# Mutating a minibinder against a DUF2141 protein

The target is a DUF2141 domain-containing protein from Alphaproteobacteria. The site of interest consists mostly of loops, which mix hydrophobic side chains with polar and positively charged ones.

Target sequence: MKLITATAACIFALAVLSNGHAYADQVSLDVRVDNVRPDQGQVRVALYDESTWLGEPVIGQQIDSTGTSVTVRLLAPASGRYGLAAYQDINQDGRLNRNVLGMPSEPTAFSNDAPMNFGPPRFADAALDVSAPSQTVLTLR

The starting design is a 64-residue minibinder with three helices: QNYEGFIEIQYKAFLEWAKERGISVDEERARKFFQKYKPKNKEEIEELLKKVVEIKEWMLRQNQ

Here is the predicted structure of the unmutated complex.
């Protein structure tokens, strides 16, 4: 007795998903972070667009605080206007958005030295035009 | 006790503190910060004063 060979041609509906292609036309941005406290947690750097400013980052990277200056590379998904934020996560809670009482207890920096003035920096003050591979510096305070 | 006058005094003192040091203050945001406090007792007043000190220290760091 022979079993019937069931050819399961269950065609999973192809979800023609753009798998693995997240960053066509990416633009490289090298971010140096200065005034780091060595060996105290990680430095976290986040890239935002205007609609996500200081909320969910477009891209985030972290690096161990191995010296007084560290560098990360971010791959912006397209040319555009972006804001950067960095902080040193000494308590390792993973949160950039620390207490709007103006009190990050941990060192923080924003692109263009955008000020925290009774609240988070405004995107317009932090915005960078990212259109070609470039470098920028954030200084923790 | 009437703490509304106290809050207005603290706001104005903060603006003078900043002006004396050439520190730019976003007055709309600053007014909202102070106006949201409605302290009911001395402990809440002390908490506000501690927050004001922390804000001043933070603003001094930003304006070095």
């Amino acid at each position: 007795m022979k079993l019937i060979t069931a050819t399961a041609a269950c065609i999973f509906a192809l979800a023609v998903l753009s798998n693995g292609h997240a960053y066509a036309d990416q633009v490289s941005l090298d971010v140096r972070v200065d005034n780091v406290r060595p060996d105290q947690g990680q430095v976290r750097v986040a890239l935002y667009d205007e609609s996500t400013w200081l909320g969910e980052p477009v891209i985030g990277q972290q690096i161990d605080s191995t010296g007084t200056s560290v560098t990360v590379r971010l791959l912006a998904p397209a040319s555009g206007r972006y804001g950067l934020a960095a902080y040193q996560d000494i308590n390792q809670d993973g949160r950039l958005n620390r207490n709007v009482l103006g009190m990050p207890s941990e060192p923080t920096a924003f692109s263009n030295d955008a000020p925290m003035n009774f609240g988070p920096p405004r995107f317009a003050d932090a915005a960078l035009d990212v259109s070609a591979p470039s470098q920028t510096v954030l200084t923790l305070r | 006790q009437n703490y509304e006058g106290f809050i207005e005094i603290q706001y104005k003192a903060f603006l003078e503190w900043a002006k004396e040091r050439g520190i730019s203050v976003d007055e709309e945001r600053a007014r909202k910060f102070f106006q949201k406090y409605k302290p009911k007792n001395k402990e809440e007043i002390e908490e506000l004063l501690k927050k004001v000190v922390e804000i001043k220290e933070w603003m001094l760091r930003q304006n070095q």

Nothing here is measured in a laboratory: the structures and the effects of mutations are all computed. Each mutant is made from the best design so far, the incumbent, and compared with it. The first incumbent is the starting design, which has no reliable placement on the target. All mutations are in the binder, and target residues are marked as such.

## Asp26Gln and Trp58Leu

Asp26 lies in a loop and Trp58 in helix 3, neither with an identifiable partner. What happens when one loses its charge and the other its ring?

The pair is predicted to impair binding. The mutant has no settled position either, so contacts cannot explain the loss.

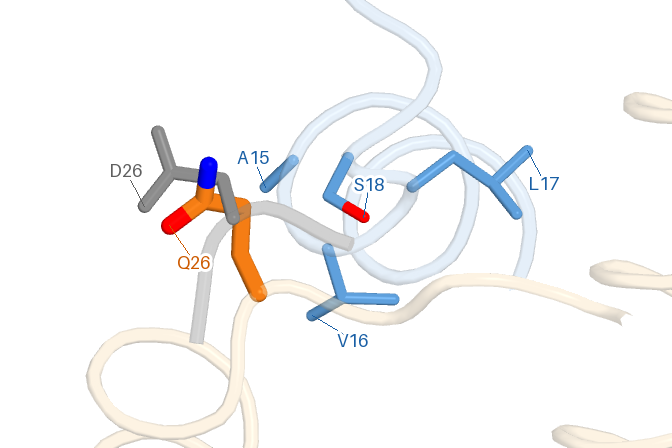
Overlay of Asp26Gln, with the old side chain gray, the new one orange, and target Ala15, Val16, Leu17 and Ser18 blue. Dashes in these pictures mark polar contacts in a single prediction; the discussion ignores those that don't recur across predictions.

## Ser24Asp

Ser24, in the same loop, also has no contacts that can be assigned. Does a negative charge here make a difference?

Predicted binding is essentially unchanged, and the starting design stays. How the binder meets the target remains uncertain.

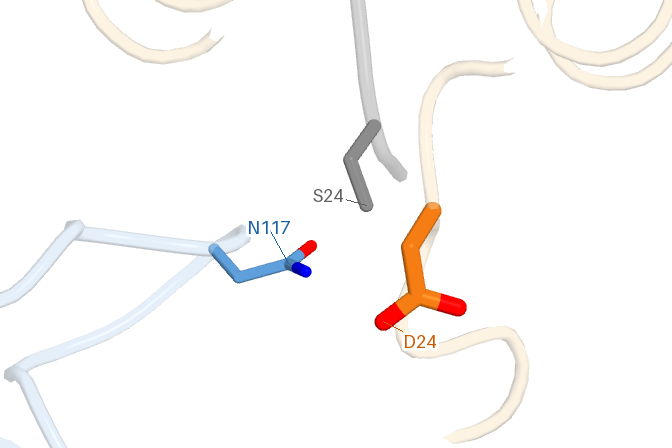
Ser24Asp with target Asn117.

## Asp26Asn

Asparagine keeps the shape of Asp26, whose partners are unknown, but removes its charge. How does this mutation fare alone?

The predicted effect is negative. Without a dependable model of either complex, the cause stays open.

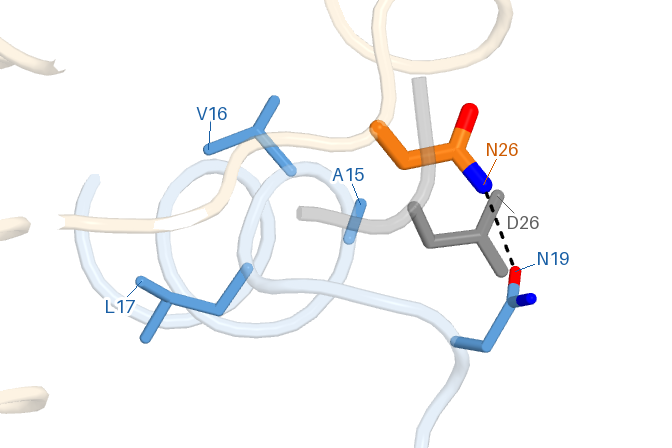
Overlay of Asp26Asn with target Ala15, Val16, Leu17 and Asn19.

## Met59Phe and Gln62Tyr

Met59 and Gln62 are flexible residues on helix 3 with no established contacts. What if both become aromatic?

This mutant is predicted to improve binding greatly and becomes the incumbent. The binder now takes a definite position. Phe59 rests against target Asn117 and Phe118, while Tyr62 lies against target Pro115, Met116 and Arg141 and hydrogen bonds to the backbone of that methionine. About one helical turn apart, the rings probably offer the target loop a broad, firm surface, though their separate contributions are unknown.

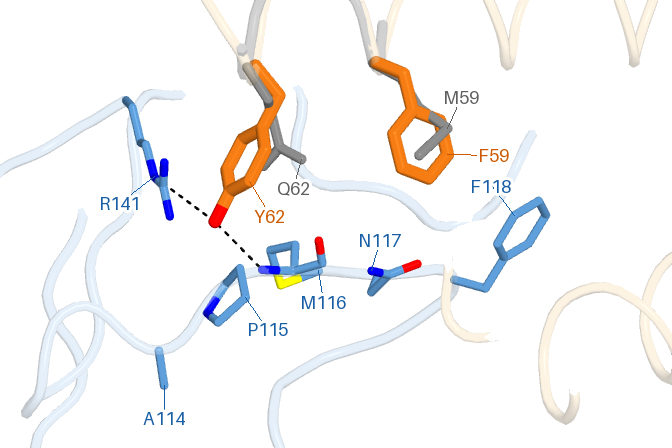
Overlay of Met59Phe and Gln62Tyr with target Ala114 through Phe118 and Arg141.

## Phe59Glu

Phe59 touches target Asn117 and Phe118. Can glutamate take its place?

The mutation is predicted to destabilize the complex severely, and the binder loses its defined position. Tyr62 is still present but cannot compensate. A carboxylate is probably a poor neighbor for the target's phenyl ring, since covering a charge means stripping away its water.

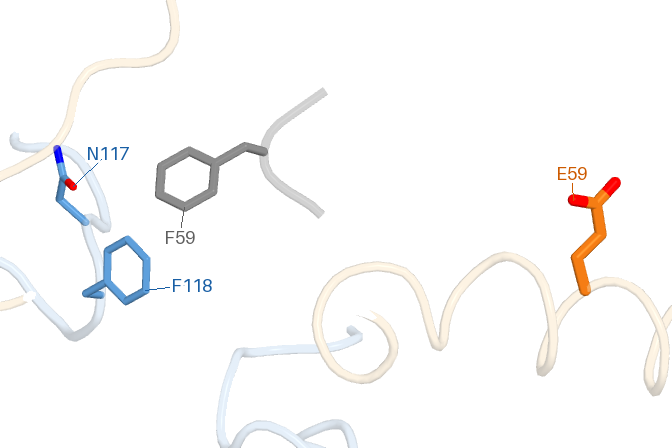
Overlay of Phe59Glu with target Asn117 and Phe118.

## Ala30Gly and Glu54Asn

Ala30 in helix 2 sits against target Phe118, while Glu54 in helix 3 only grazes target Val100 and Leu101. What comes of shortening both?

The predicted effect is strongly negative, with no trustworthy contacts left to inspect. Glycine removes a methyl group from the interface, and both new residues favor helices less than the old ones, so packing or helix stability may suffer.

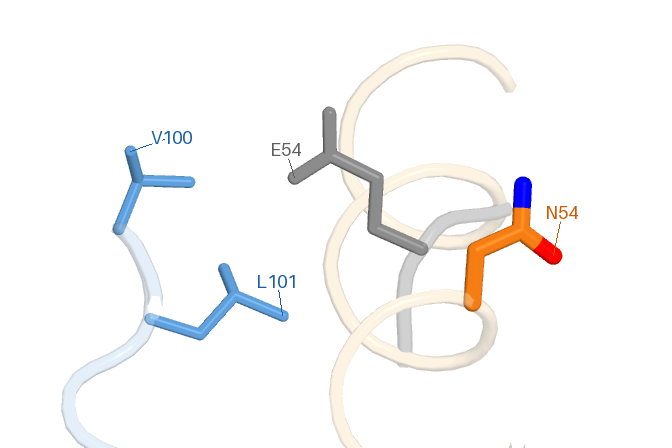
Overlay of Glu54Asn with target Val100 and Leu101.

## Arg29Leu and Lys51Gln

Arg29 in helix 2 hydrogen bonds to the backbone of target Asn117, Gly119 and Pro120 and touches target Phe118, but lies near the like charge of target Arg122. Lys51 in helix 3 leans on target Leu101. What does removing both positive charges do?

It is predicted to impair binding greatly, leaving the binder's placement unresolved. Leucine's side chain cannot donate hydrogen bonds, a loss that may outweigh any relief from repulsion. Lys51Gln could also contribute.

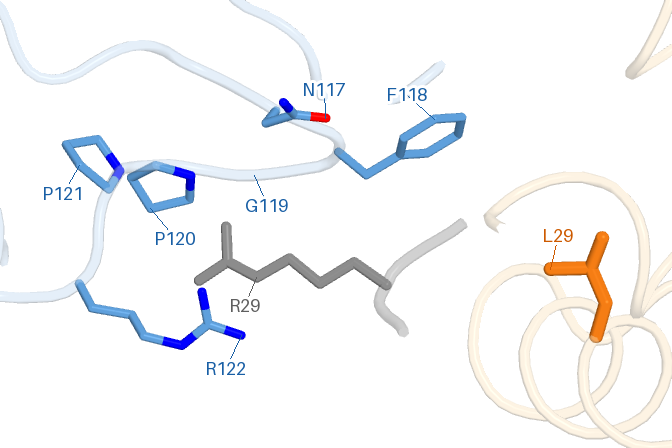
Overlay of Arg29Leu with target Asn117 through Arg122.

## Ala30Lys and Tyr62Phe

Ala30 contacts target Phe118. Tyr62 meets target Pro115, Met116 and Arg141 and bonds to the target backbone. How does the design respond when the alanine grows and the tyrosine sheds its hydroxyl?

Together they are predicted to destabilize the complex sharply, and no clear arrangement emerges. Lysine may crowd the target's ring, and phenylalanine may forfeit the hydrogen bond. Either could be responsible.

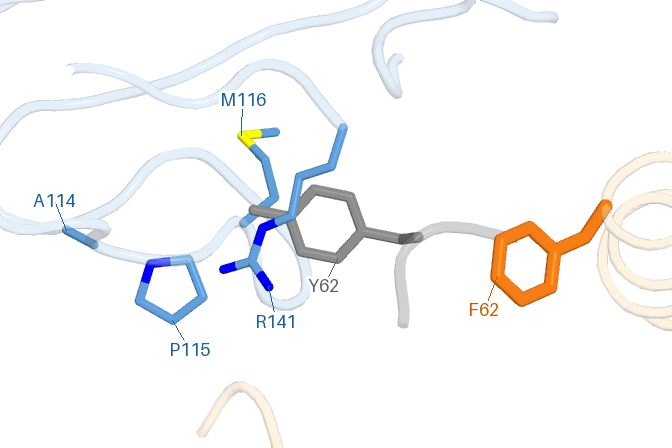
Overlay of Tyr62Phe with target Ala114, Pro115, Met116 and Arg141.

## Phe59Val and Tyr62Glu

Between them, Phe59 and Tyr62 cover target Pro115 through Phe118, plus target Arg141. Would a small branched residue and an acid serve?

The predicted effect is large and negative, and the binder no longer settles on the site. Although glutamate could in principle pair with the target arginine, losing both rings probably removes too much packing surface.

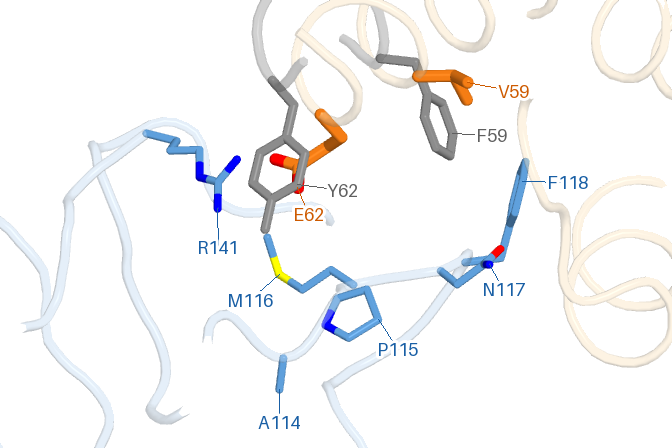
Phe59Val and Tyr62Glu with target Ala114 through Phe118 and Arg141.

## Phe33Trp and Tyr62Lys

Phe33 in helix 2 presses on target Phe118, and Tyr62 on target Pro115, Met116 and Arg141. What about a larger ring at the first position and a positive charge at the second?

This combination is predicted to impair binding heavily, and its contacts cannot be read. Tryptophan might not fit, while lysine gives up a flat surface and might repel target Arg141.

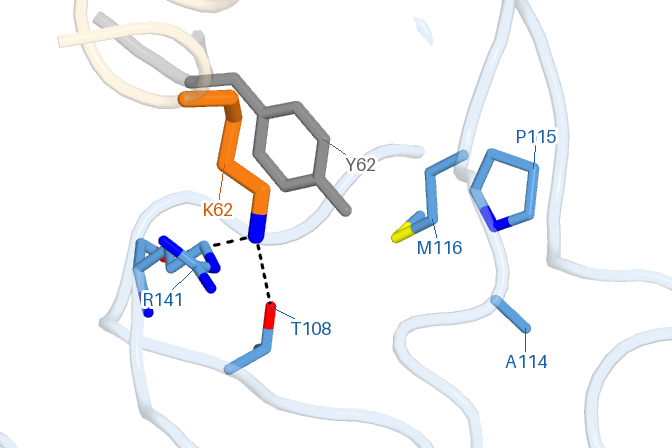
Tyr62Lys with target Thr108, Ala114, Pro115, Met116 and Arg141.

## Asp26His and Arg29Tyr

In the incumbent, Asp26 touches target Asn117, hydrogen bonds to it through the binder backbone, and forms a salt bridge with target Arg122. Arg29 bonds to the backbone of that same target loop. Can two polar rings do these jobs?

They are predicted to destabilize the complex greatly, leaving no convincing bound position. Tyrosine's hydroxyl is unlikely to replace arginine's spread of hydrogen bond donors, though histidine may share the blame.

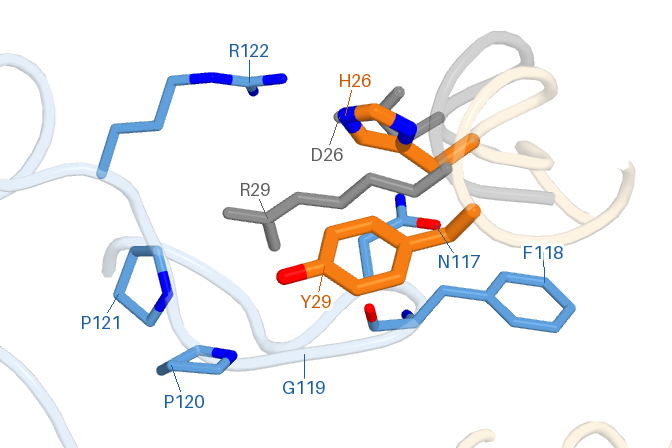
Overlay of Asp26His and Arg29Tyr with target Asn117 through Arg122.

## Tyr62Asp

Tyr62 contacts the positively charged target Arg141 as well as target Pro115 and Met116. How does an acid do here when nothing else changes?

Its predicted effect is strongly negative, and the binding mode becomes uncertain. Position 62 therefore matters in its own right. Aspartate is probably too short and polar to cover the surface that tyrosine spans.

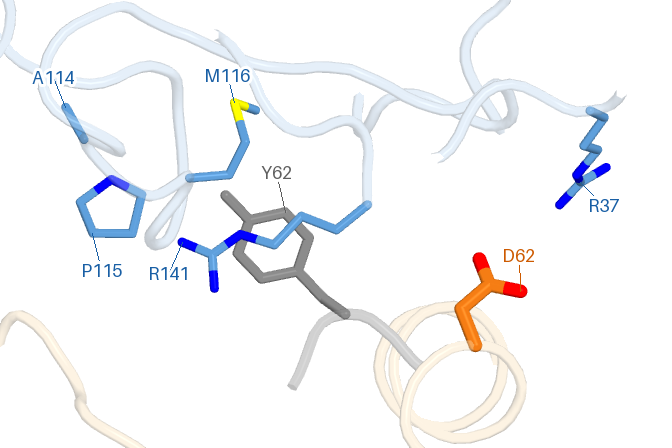
Overlay of Tyr62Asp with target Arg37, Ala114, Pro115, Met116 and Arg141.

## Asp26Ser and Tyr62Met

Asp26 engages target Asn117 and Arg122, while Tyr62 packs around target Met116 and bonds to its backbone. What follows from a small polar residue at 26 and a flexible hydrophobic one at 62?

The mutations are predicted to impair binding severely, with no reliable interface remaining. Hydrophobicity alone may be insufficient at 62, but the accompanying serine clouds that inference.

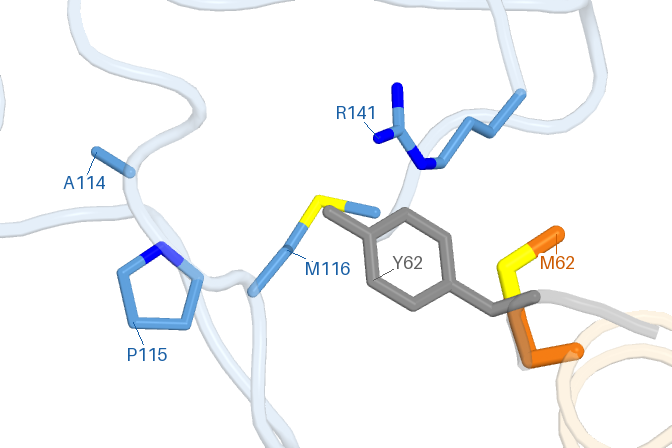
Tyr62Met with target Ala114, Pro115, Met116 and Arg141.

## Arg29Met and Ala30Lys

Arg29 and Ala30 both touch target Phe118, and the arginine also bonds to the target backbone. Can the positive charge move one residue along?

The move is predicted to destabilize the complex markedly, and the binder cannot be placed with confidence. Arginine's bonding geometry may matter more than its charge, or lysine may be too large for position 30.

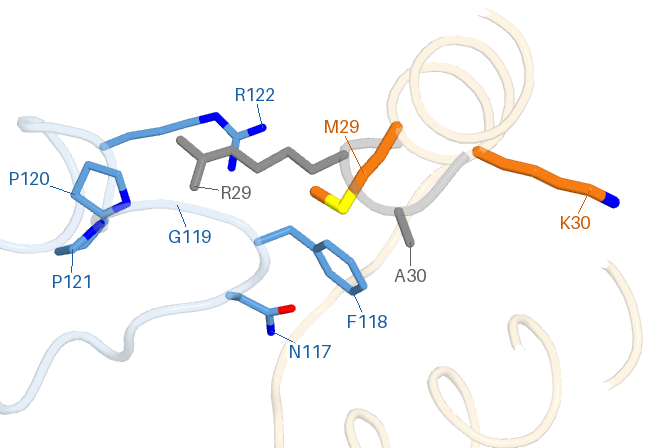
Overlay of Arg29Met and Ala30Lys with target Asn117 through Arg122.

## Phe14Glu and Lys51Arg

Phe14 reaches from helix 1 to target Phe118, and Lys51 contacts target Leu101. What happens when the ring becomes an acid and one basic residue replaces another?

The predicted effect is very negative, and no definite complex results. Phe14Glu is the likelier cause, since it puts a charge among hydrophobic residues, but the milder Lys51Arg is not tested alone.

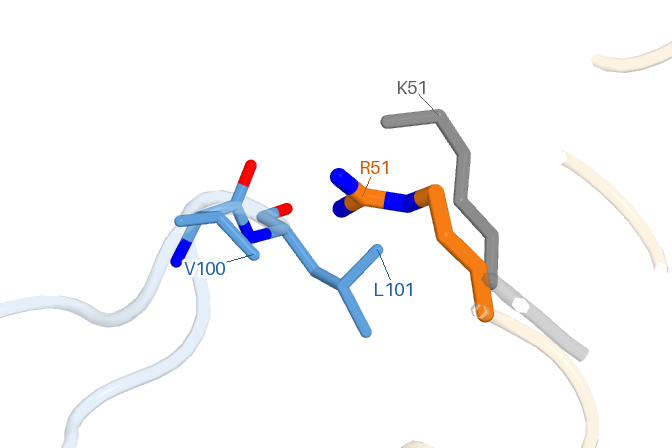
Overlay of Lys51Arg with target Val100 and Leu101.

## Tyr37Leu

Tyr37 in helix 2 makes no consistent contact with the target. Does changing it to leucine matter?

The mutation is predicted to improve binding and joins Phe59 and Tyr62 in a new incumbent. Leu37 has no lasting target contact either, but Phe33, one turn away, now reaches target Leu101. The smaller side chain may give this neighbor room to adjust.

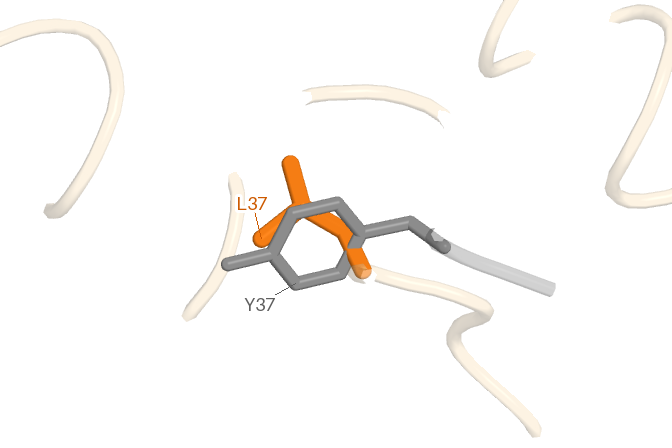
Tyr37Leu, with no target residue close enough to be drawn.

## Asp26Asn and Leu48Tyr

Asp26 contacts target Asn117 and pairs with target Arg122, whereas Leu48 in helix 3 has no regular partner on the target. What results from neutralizing the first and making the second aromatic?

The pair is predicted to stabilize the complex, and both mutations are carried forward. Asn26 loses the salt bridge but keeps its packing and backbone hydrogen bond with target Asn117, so the bridge appears dispensable here. Tyr48 gains no persistent target contact, leaving the improvement unexplained. Asp26Asn alone is unfavorable in the starting design, so the difference could reflect Tyr48 or the other mutations acquired since.

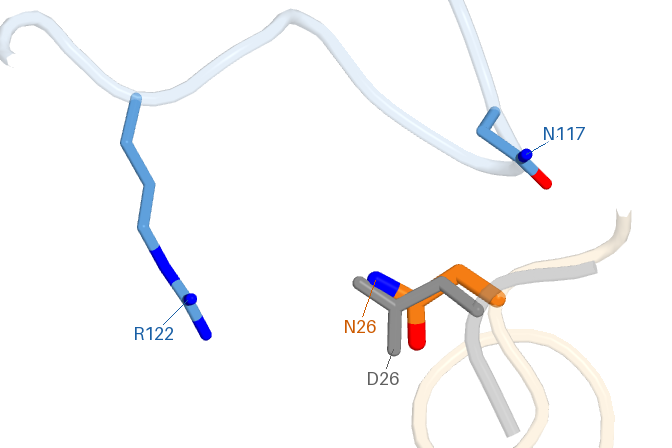
Asp26Asn with target Asn117 and Arg122.

## Phe59Met and Tyr62Phe

Phe59 now rests on target Phe118, and Tyr62 retains its contacts with target Pro115, Met116 and Arg141, including the hydrogen bond. Are two conservative, hydrophobic replacements tolerated?

They are predicted to impair binding greatly, so the incumbent stands. The mutant lacks a well-defined position, suggesting that the ring at 59, the hydroxyl at 62, or both supply something that hydrophobicity alone cannot.

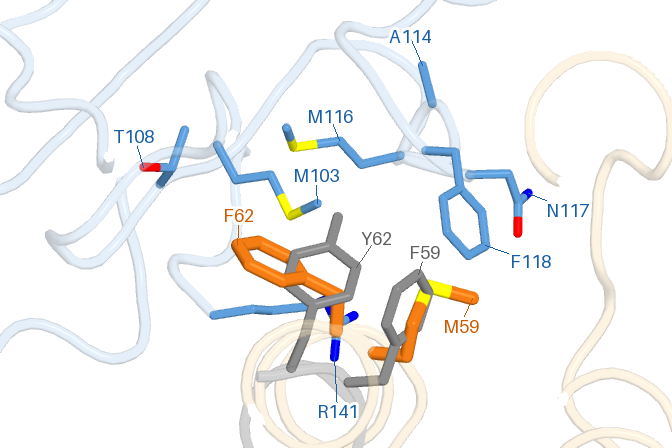
Phe59Met and Tyr62Phe with target residues including Met116, Asn117, Phe118 and Arg141.

## The resulting design and the target's preferences

The best design carries Asp26Asn, Tyr37Leu, Leu48Tyr, Met59Phe and Gln62Tyr. It is predicted to bind far better than the start, with a confidently modelled interface.

Its sequence is: QNYEGFIEIQYKAFLEWAKERGISVNEERARKFFQKLKPKNKEEIEEYLKKVVEIKEWFLRYNQ

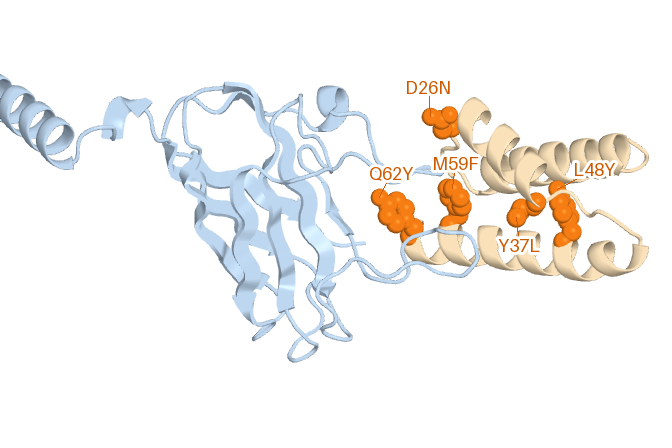
The whole complex, with the target pale blue, the binder pale orange, and side chains that differ from the start as orange spheres.

The predictions favor a largely hydrophobic pocket around target Phe118, formed by binder Phe14, Val25, Arg29, Ala30, Phe33, Phe34, Ile55 and Phe59. Alongside it, Phe33 and Lys51 cover target Leu101. Trp58 lies against target Met103, Pro104 and Met116 and hydrogen bonds to that proline's backbone.

They also favor hydrogen bonds along the target loop that bears Phe118. Binder Arg29 and Tyr62 engage its backbone, while the binder's own backbone at Ser24 and Asn26 bonds to target Asn117. Position 26 can do without a negative charge, at least alongside Tyr48, and leucine at 37 seems to help indirectly.

The preferred side chains are phenylalanine at 59 and tyrosine at 62, and an acid at either position is the clearest thing to avoid. On the weaker evidence of paired mutations, the predictions also favor keeping arginine at 29, alanine at 30, and phenylalanine at 14 and 33.